# Mutating a minibinder against a PaaI family thioesterase

The site considered here, on a bacterial PaaI family thioesterase, mixes nonpolar side chains with arginine and lysine and includes exposed strand backbone. A binder must cover the nonpolar surface while accommodating charged and hydrogen-bonding groups that would otherwise face water.

Target sequence: MAREGLAPEYAARLAKVVEVTPFMRHLGMRLEEVSPGYARIRLPFRPENTTGGGVLHGGAIASLMDTAGAIAGWTTAEIGSPRYAGSTVSLTVNYLAPAASEDVVAEARLLRRGRELIYLDVRVFGDGQKLVGQGSMIYRIVERKE

Starting design, a 67-residue minibinder: SDAEEEREILASGGMSLEFMNRWLDDVDEQLEERGAGDDPALIDKIIREAFDRQYEEIMKELEEEEQ

The predicted pose of the binder on its target:
Amino acid sequence: MAREGLAPEYAARLAKVVEVTPFMRHLGMRLEEVSPGYARIRLPFRPENTTGGGVLHGGAIASLMDTAGAIAGWTTAEIGSPRYAGSTVSLTVNYLAPAASEDVVAEARLLRRGRELIYLDVRVFGDGQKLVGQGSMIYRIVERKE
Amino acid sequence: SDAEEEREILASGGMSLEFMNRWLDDVDEQLEERGAGDDPALIDKIIREAFDRQYEEIMKELEEEEQ
């Protein structure tokens, strides 16, 4: 049994969540990579996700960051218990540069895992690795009692 | 109860791994059974119906606990 990353079945489940969840599907999010403590999610450019002037809406950026952080957080839950439950506790977003008519990619990385709280760094990049947004997320994952 | 806890999690916008797996399995079964292919409208409908079906199971469990 080789464990170079997440179990393949679990990684596929996380990709499916991004594909199927109505809000993520509506915005067009795609999970590109997931590994322990890390997730990368692409948000393809869509005019519907803009401010009306071709610039990506800050809400879409925040939504992408929330999703990437959540998926990265779930990578810390070991497969073997269906009893884990999770939710976002907080998200802080700094909007650093506009993204105009371009795809953006969020990368979320684990900073620290406590007993219940997971602390993540999330960054959003546009063309040429332009830093569009950066922030932090606290995600809570707990195993429910019987 | 597990049902009460799950309902509270769902109401706050979260999801347990158990509920997520049941929902995604239901979606996969319906996509195959109904031959959705690449029909976006049917896929969206199946996703919503599967969620509702699994949510109704939680509500039935809660009703049984109250009787």

All complexes are modeled and all binding outcomes are predictions drawn from them, not measurements. Each candidate mutates the current lead, initially the starting design, and is compared with it.

## I9V + E18Y

Our model estimates that I9V + E18Y diminishes binding. In the lead, Ile9 of the binder's first helix rests on target Ala85, while Glu18 of its second helix hydrogen-bonds to the backbone of target Pro82 and pairs with Arg144. The mutations shorten one side chain and neutralize the other, but no reliable complex emerges to separate their effects.

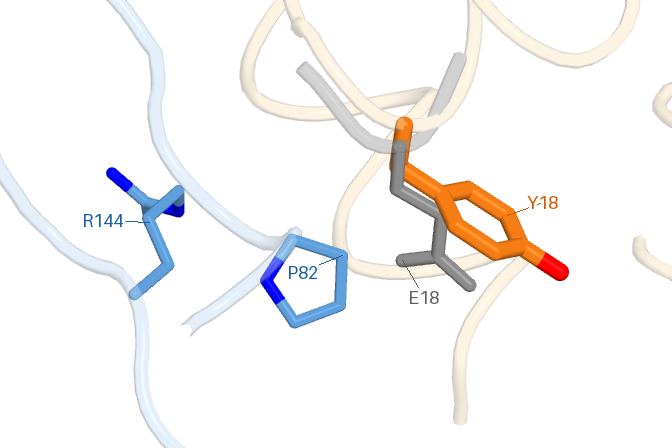
E18Y near target Pro82 and Arg144, with the old side chain gray, the new one orange and target residues blue. Only one of the repeated predictions is pictured each time, with dashes for its possible hydrogen bonds; only those that persist from model to model count as bonds in the text.

## D2Y

In silico, D2Y should leave affinity about the same. Binder Asp2, in the first helix, forms a salt bridge with target Arg83. Tyrosine instead hydrogen-bonds to Arg83 and lies against both it and Arg144, apparently an even trade. The mutation is not retained here.

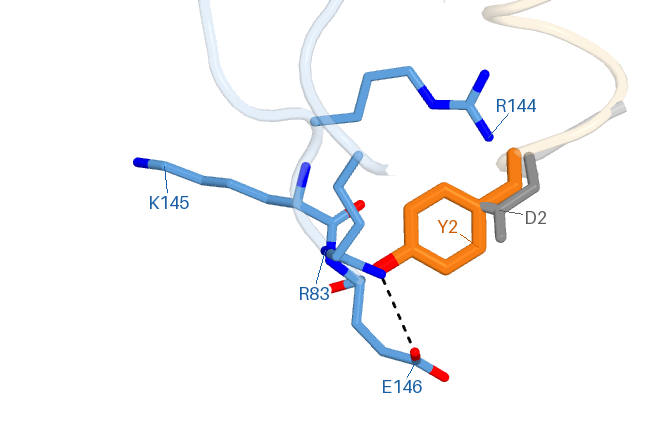
D2Y beside target Arg83 and Arg144.

## D2E + D28R

The predicted effect of D2E + D28R is weaker binding, and the binder's placement becomes uncertain. Glutamate preserves the charge facing target Arg83. Arginine reverses the charge with which binder Asp28, in the second helix, pairs with target Lys16, so repulsion is a plausible but unisolated cause.

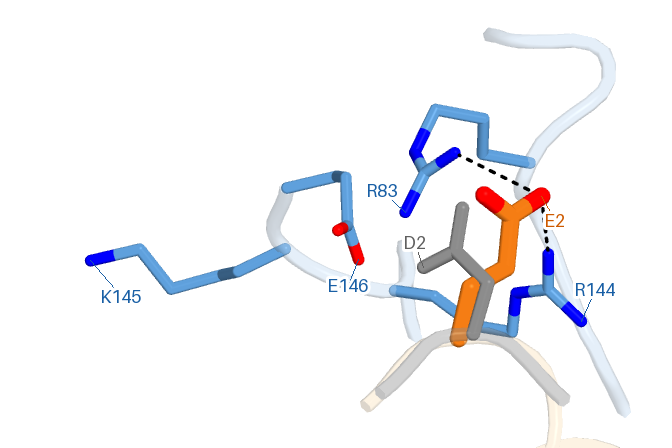
D2E with target Arg83 and Arg144.

## S16D + P40V

S16D + P40V is computed to destabilize the complex, leaving no dependable binding mode. Binder Ser16, in the loop before the second helix, sits against target Ala85, whose methyl group offers a carboxylate no partner. Binder Pro40, in the third helix, only grazes target Arg25. Either mutation could be responsible.

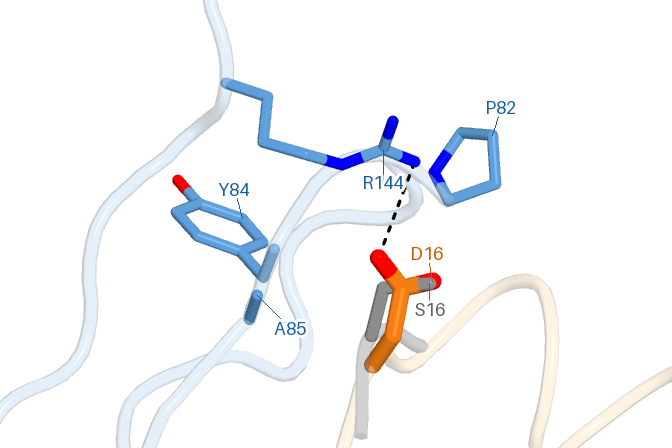
S16D near target Tyr84 and Ala85.

## E18D + L24A

The model estimates diminished binding for E18D + L24A and cannot settle on a pose. Aspartate shortens binder Glu18's reach toward target Arg144. Alanine removes most of binder Leu24, which extends from the second helix onto target Arg13, Lys16 and Val20. Both losses may matter.

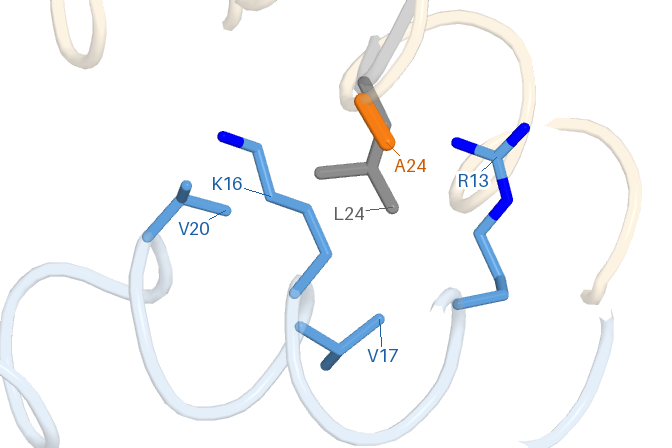
L24A facing target Arg13, Lys16, Val17 and Val20.

## D44H

In silico, D44H should lower affinity. Binder Asp44, in the third helix, pairs with target Arg25. Histidine gives up that charge, perhaps without compensating contacts, though the complex is too uncertain to tell.

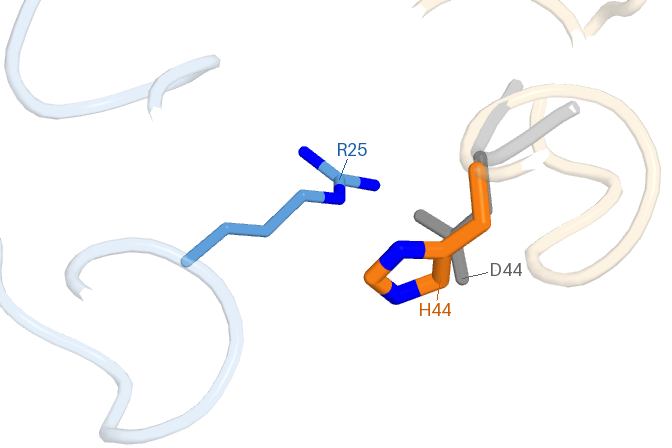
D44H beside target Arg25.

## D2Y + I58W

For D2Y + I58W, the prediction is an increase in binding, and this candidate becomes the current lead. Binder Tyr2 again lies against target Arg83 and Arg144, now hydrogen-bonding to the latter. Binder Met15 and Val27 gain contact with target Trp74 and Val20, respectively, while binder Glu18 loses its salt bridge and Ser16 loosens from target Ala85.

Since D2Y alone is neutral, Trp58 appears to contribute, alone or jointly. Yet neither isoleucine nor tryptophan at this third-helix position consistently touches the target, so direct contact does not explain the gain.

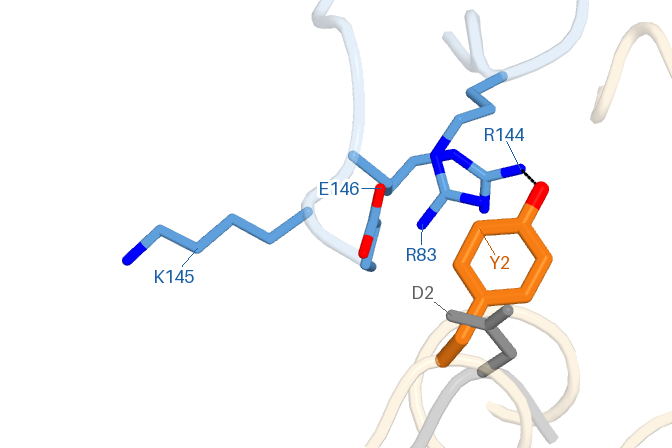
D2Y with target Arg83 and Arg144.

## Y2E + L17F

Y2E + L17F is predicted to be strongly destabilizing, with no credible docked arrangement. Glutamate removes the binder's ring from target Arg83 and Arg144. Binder Leu17 begins the second helix, contacting target Pro82 and sharing a backbone hydrogen bond with Tyr84. Phenylalanine might crowd this junction, but its effect is not isolated.

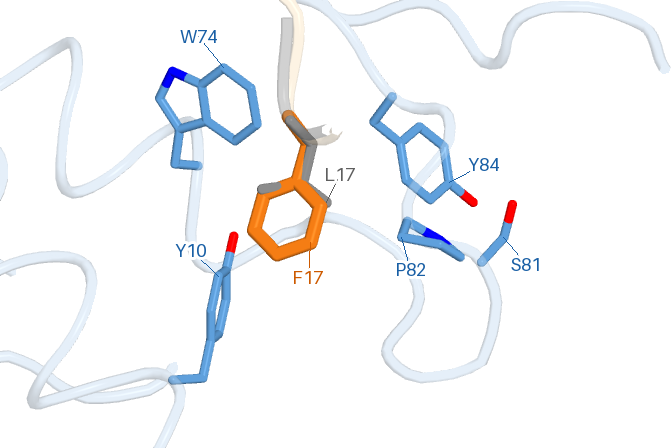
L17F among target Tyr10, Trp74, Pro82 and Tyr84.

## D44N + I47K

Our model estimates that D44N + I47K greatly diminishes binding, and the pose becomes unreliable. Asparagine neutralizes the binder's partner for target Arg25. Lysine replaces Ile47, which reaches from the binder's third helix to target Val20 and Arg25. Together they plausibly turn attraction into repulsion and sacrifice nonpolar packing.

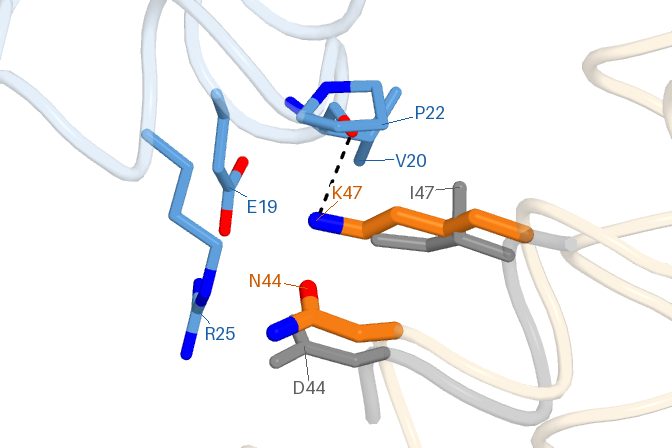
D44N + I47K near target Val20, Pro22 and Arg25.

## Y2W + E6D

In silico, Y2W + E6D should reduce affinity. Binder Trp2 still contacts target Arg144 but loses tyrosine's hydrogen bond and its contact with Arg83. In the same helix, the shorter Asp6 loses Glu6's salt bridge to target Arg144 and merely brushes Ala85. Binder Leu24 and Val27 also leave target Val20, suggesting a wider shift.

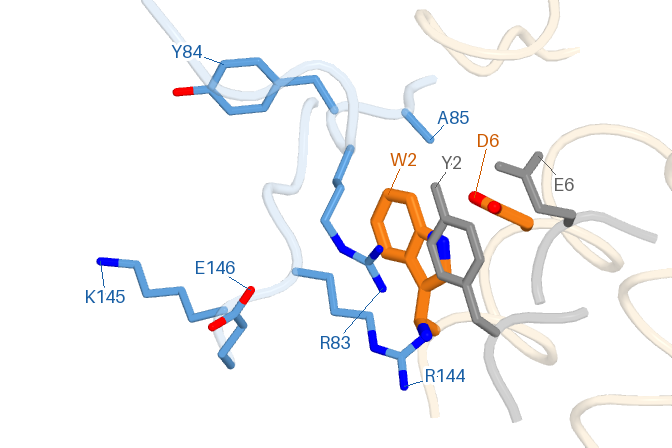
Y2W + E6D near target Arg83, Ala85 and Arg144.

## S16K

The computed change for S16K is a large decrease in binding, with no well-defined complex. Binder Ser16 lies just within reach of target Tyr84, Ala85 and Arg144. A long, positive side chain may be too bulky here or be repelled by the arginine.

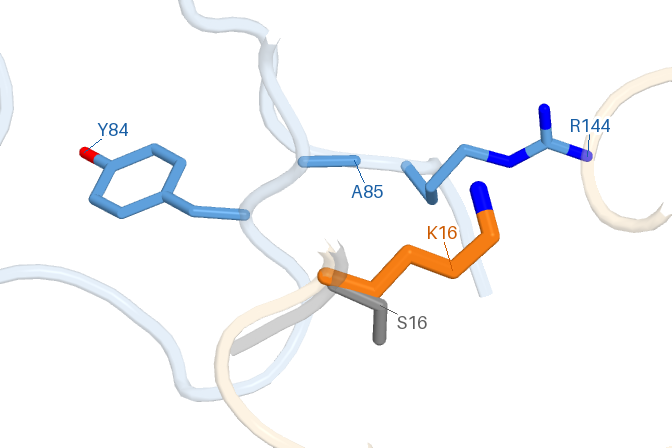
S16K beside target Tyr84, Ala85 and Arg144.

## D44Y

D44Y is predicted to stabilize binding and is carried forward. The binder exchanges its salt bridge with target Arg25 for a ring resting on Pro22. Farther away, binder Tyr2 gains contact with target Tyr84 and Val142 and a hydrogen bond to the Tyr84 backbone, while binder Glu6 leaves its pairing with target Arg144 and Glu18 releases Pro82.

The charge at position 44 is thus dispensable in this model. Tyrosine's larger ring may cover proline in a way that histidine's cannot.

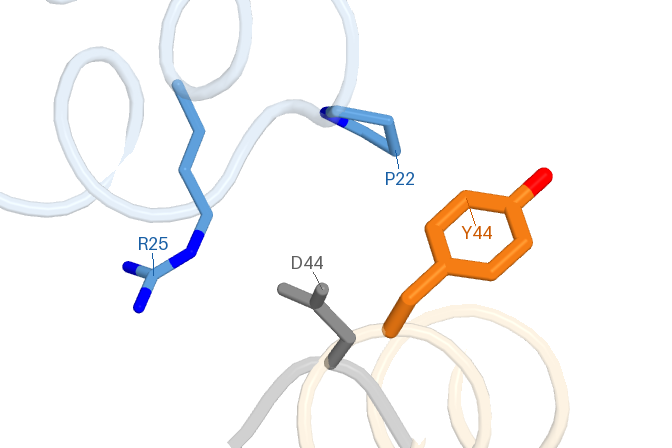
D44Y with target Pro22 and Arg25.

## P40Q + E57K

The model estimates that P40Q + E57K boosts binding, making this candidate the current lead. Binder Gln40 hydrogen-bonds to target Arg25, where proline has no steady contact. Binder Tyr44 now also lies against Arg25 and hydrogen-bonds to the backbone of target His26. Position 57, in the binder's third helix, makes no persistent contact before or after. The contacts point toward glutamine, but the mutations are not tested separately.

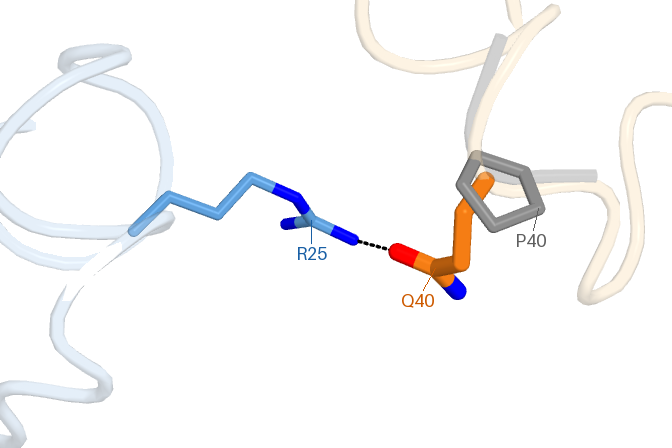
P40Q beside target Arg25.

## S16A + D25I

In silico, S16A + D25I should lower affinity sharply. Binder Ala16 keeps serine's contact with target Ala85, but Ile25, in the second helix, loses aspartate's salt bridge to target Arg13. Although binder Asn21 moves against Arg13, binder Tyr2, Met20 and Trp23 lose contact with target Tyr84, Trp74 and Thr21, respectively. The missing ion pair is a likely cause, though loss of the serine hydroxyl may contribute.

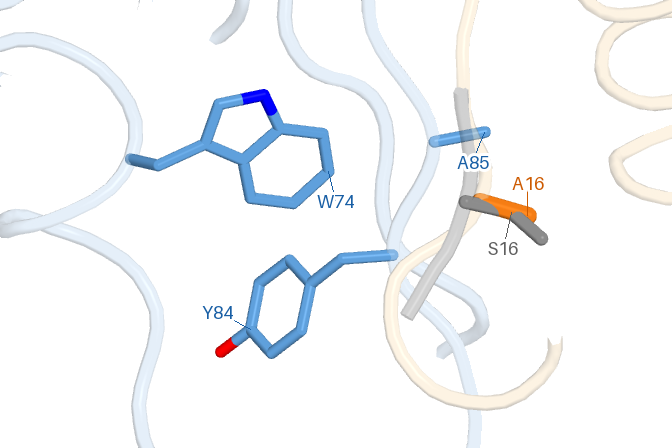
S16A near target Trp74, Tyr84 and Ala85.

## E6L + L17F

The prediction for E6L + L17F is a steep fall in binding. Binder Phe17 keeps the backbone bond to target Tyr84 and adds contacts with Tyr10, Trp74 and Pro82, and binder Glu18 returns to Pro82. However, Leu6 forfeits the salt bridge that Glu6 now makes with target Arg83, and binder Tyr2 withdraws from target Tyr84 and Val142. Extra local packing apparently fails to offset disruption along the first helix.

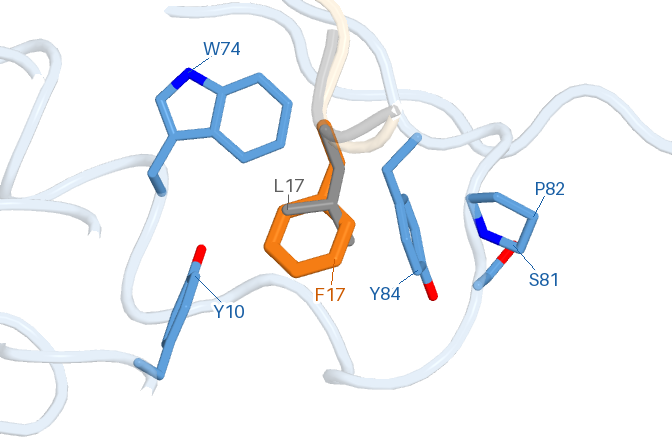
L17F with target Tyr10, Trp74, Pro82 and Tyr84.

## S16W + Y44D

S16W + Y44D is computed to be severely destabilizing, and the binder has no trustworthy placement. Tryptophan puts a large ring where binder Ser16 meets target Ala85, while aspartate removes the ring covering target Pro22 and Arg25. Earlier leads dock with Asp44, which suggests crowding by Trp16.

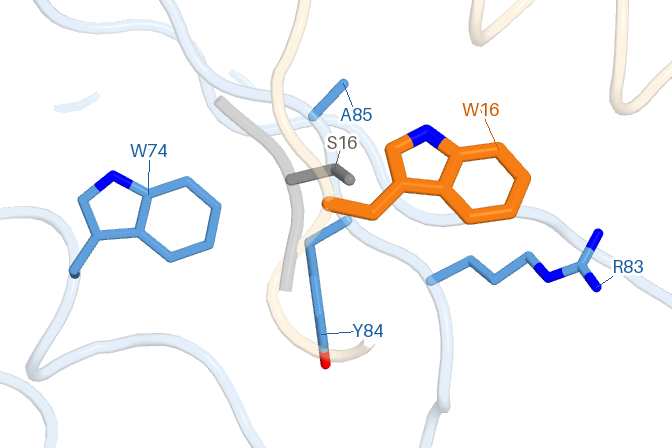
S16W near target Trp74, Tyr84 and Ala85.

## Y2D + Y44D

Our model estimates that Y2D + Y44D, which restores both original aspartates, diminishes binding. Binder Asp44 regains its salt bridge with target Arg25 but loses the Pro22 and His26 contacts. Binder Asp2 touches target Arg144 and hydrogen-bonds to the Lys145 backbone, replacing tyrosine's much broader footprint. Binder Glu6 switches from target Arg83 to Arg144, and binder Trp58 loses a contact it has acquired with Arg83. Together, the rings seem to offer more than the charges.

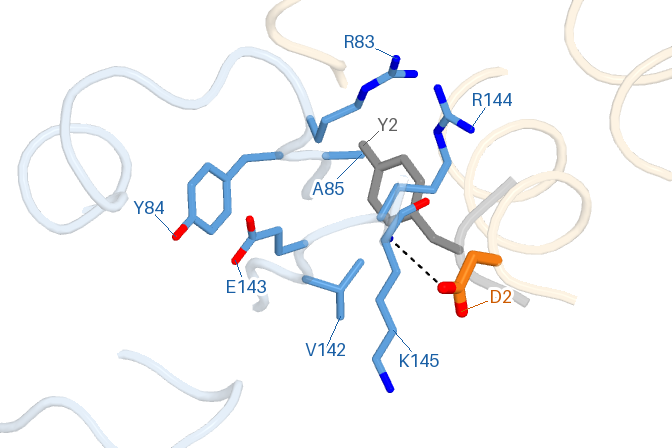
Y2D near target Arg83, Tyr84, Val142 and Arg144.

## The final design

The best design overall carries D2Y + P40Q + D44Y + E57K + I58W. It is predicted to bind far better than the starting design, through a confidently modeled interface.

Final sequence: SYAEEEREILASGGMSLEFMNRWLDDVDEQLEERGAGDDQALIYKIIREAFDRQYEKWMKELEEEEQ

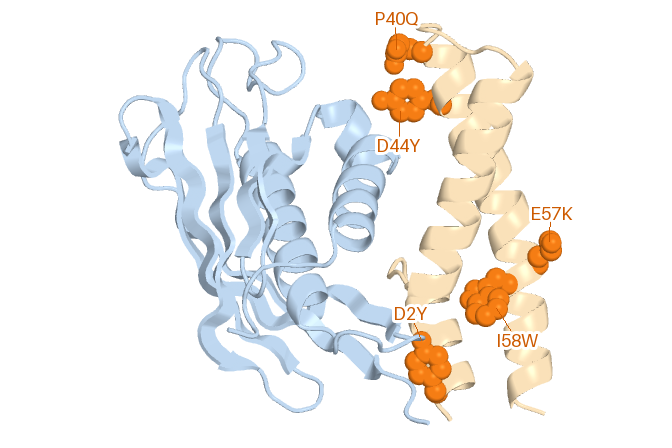
The final complex, with the target pale blue, the binder pale orange and side chains that differ from the start shown as orange spheres.

## What the target asks of a binder

The predictions favor tyrosine at both ends of the interface, where it combines packing with hydrogen bonds to target backbone. Binder Tyr44 covers target Pro22 and Arg25, with Gln40 as a polar neighbor. Binder Tyr2 lies among target Arg83, Tyr84, Val142 and Arg144, although its benefit appears only in designs that also carry Trp58.

Between them, the models retain a nonpolar core: binder Met15 and Met20 on target Trp74, and Trp23, Leu24 and Ile47 around target Val20. Binder Ile9, Ser16 and Leu17 meet the target strand spanning Tyr84 to Gly86, to which Met15 and Leu17 form backbone hydrogen bonds. Acidic side chains appear worth keeping at binder positions 6, 25 and 28, opposite target Arg83, Arg13 and Lys16.

The clearest changes to avoid, each predicted to weaken binding by itself, are lysine at binder position 16 and histidine at 44. Paired mutations argue more tentatively against other replacements of Ser16, phenylalanine at 17, shortening Glu6 or Leu24, and placing positive charge at 28 or 47.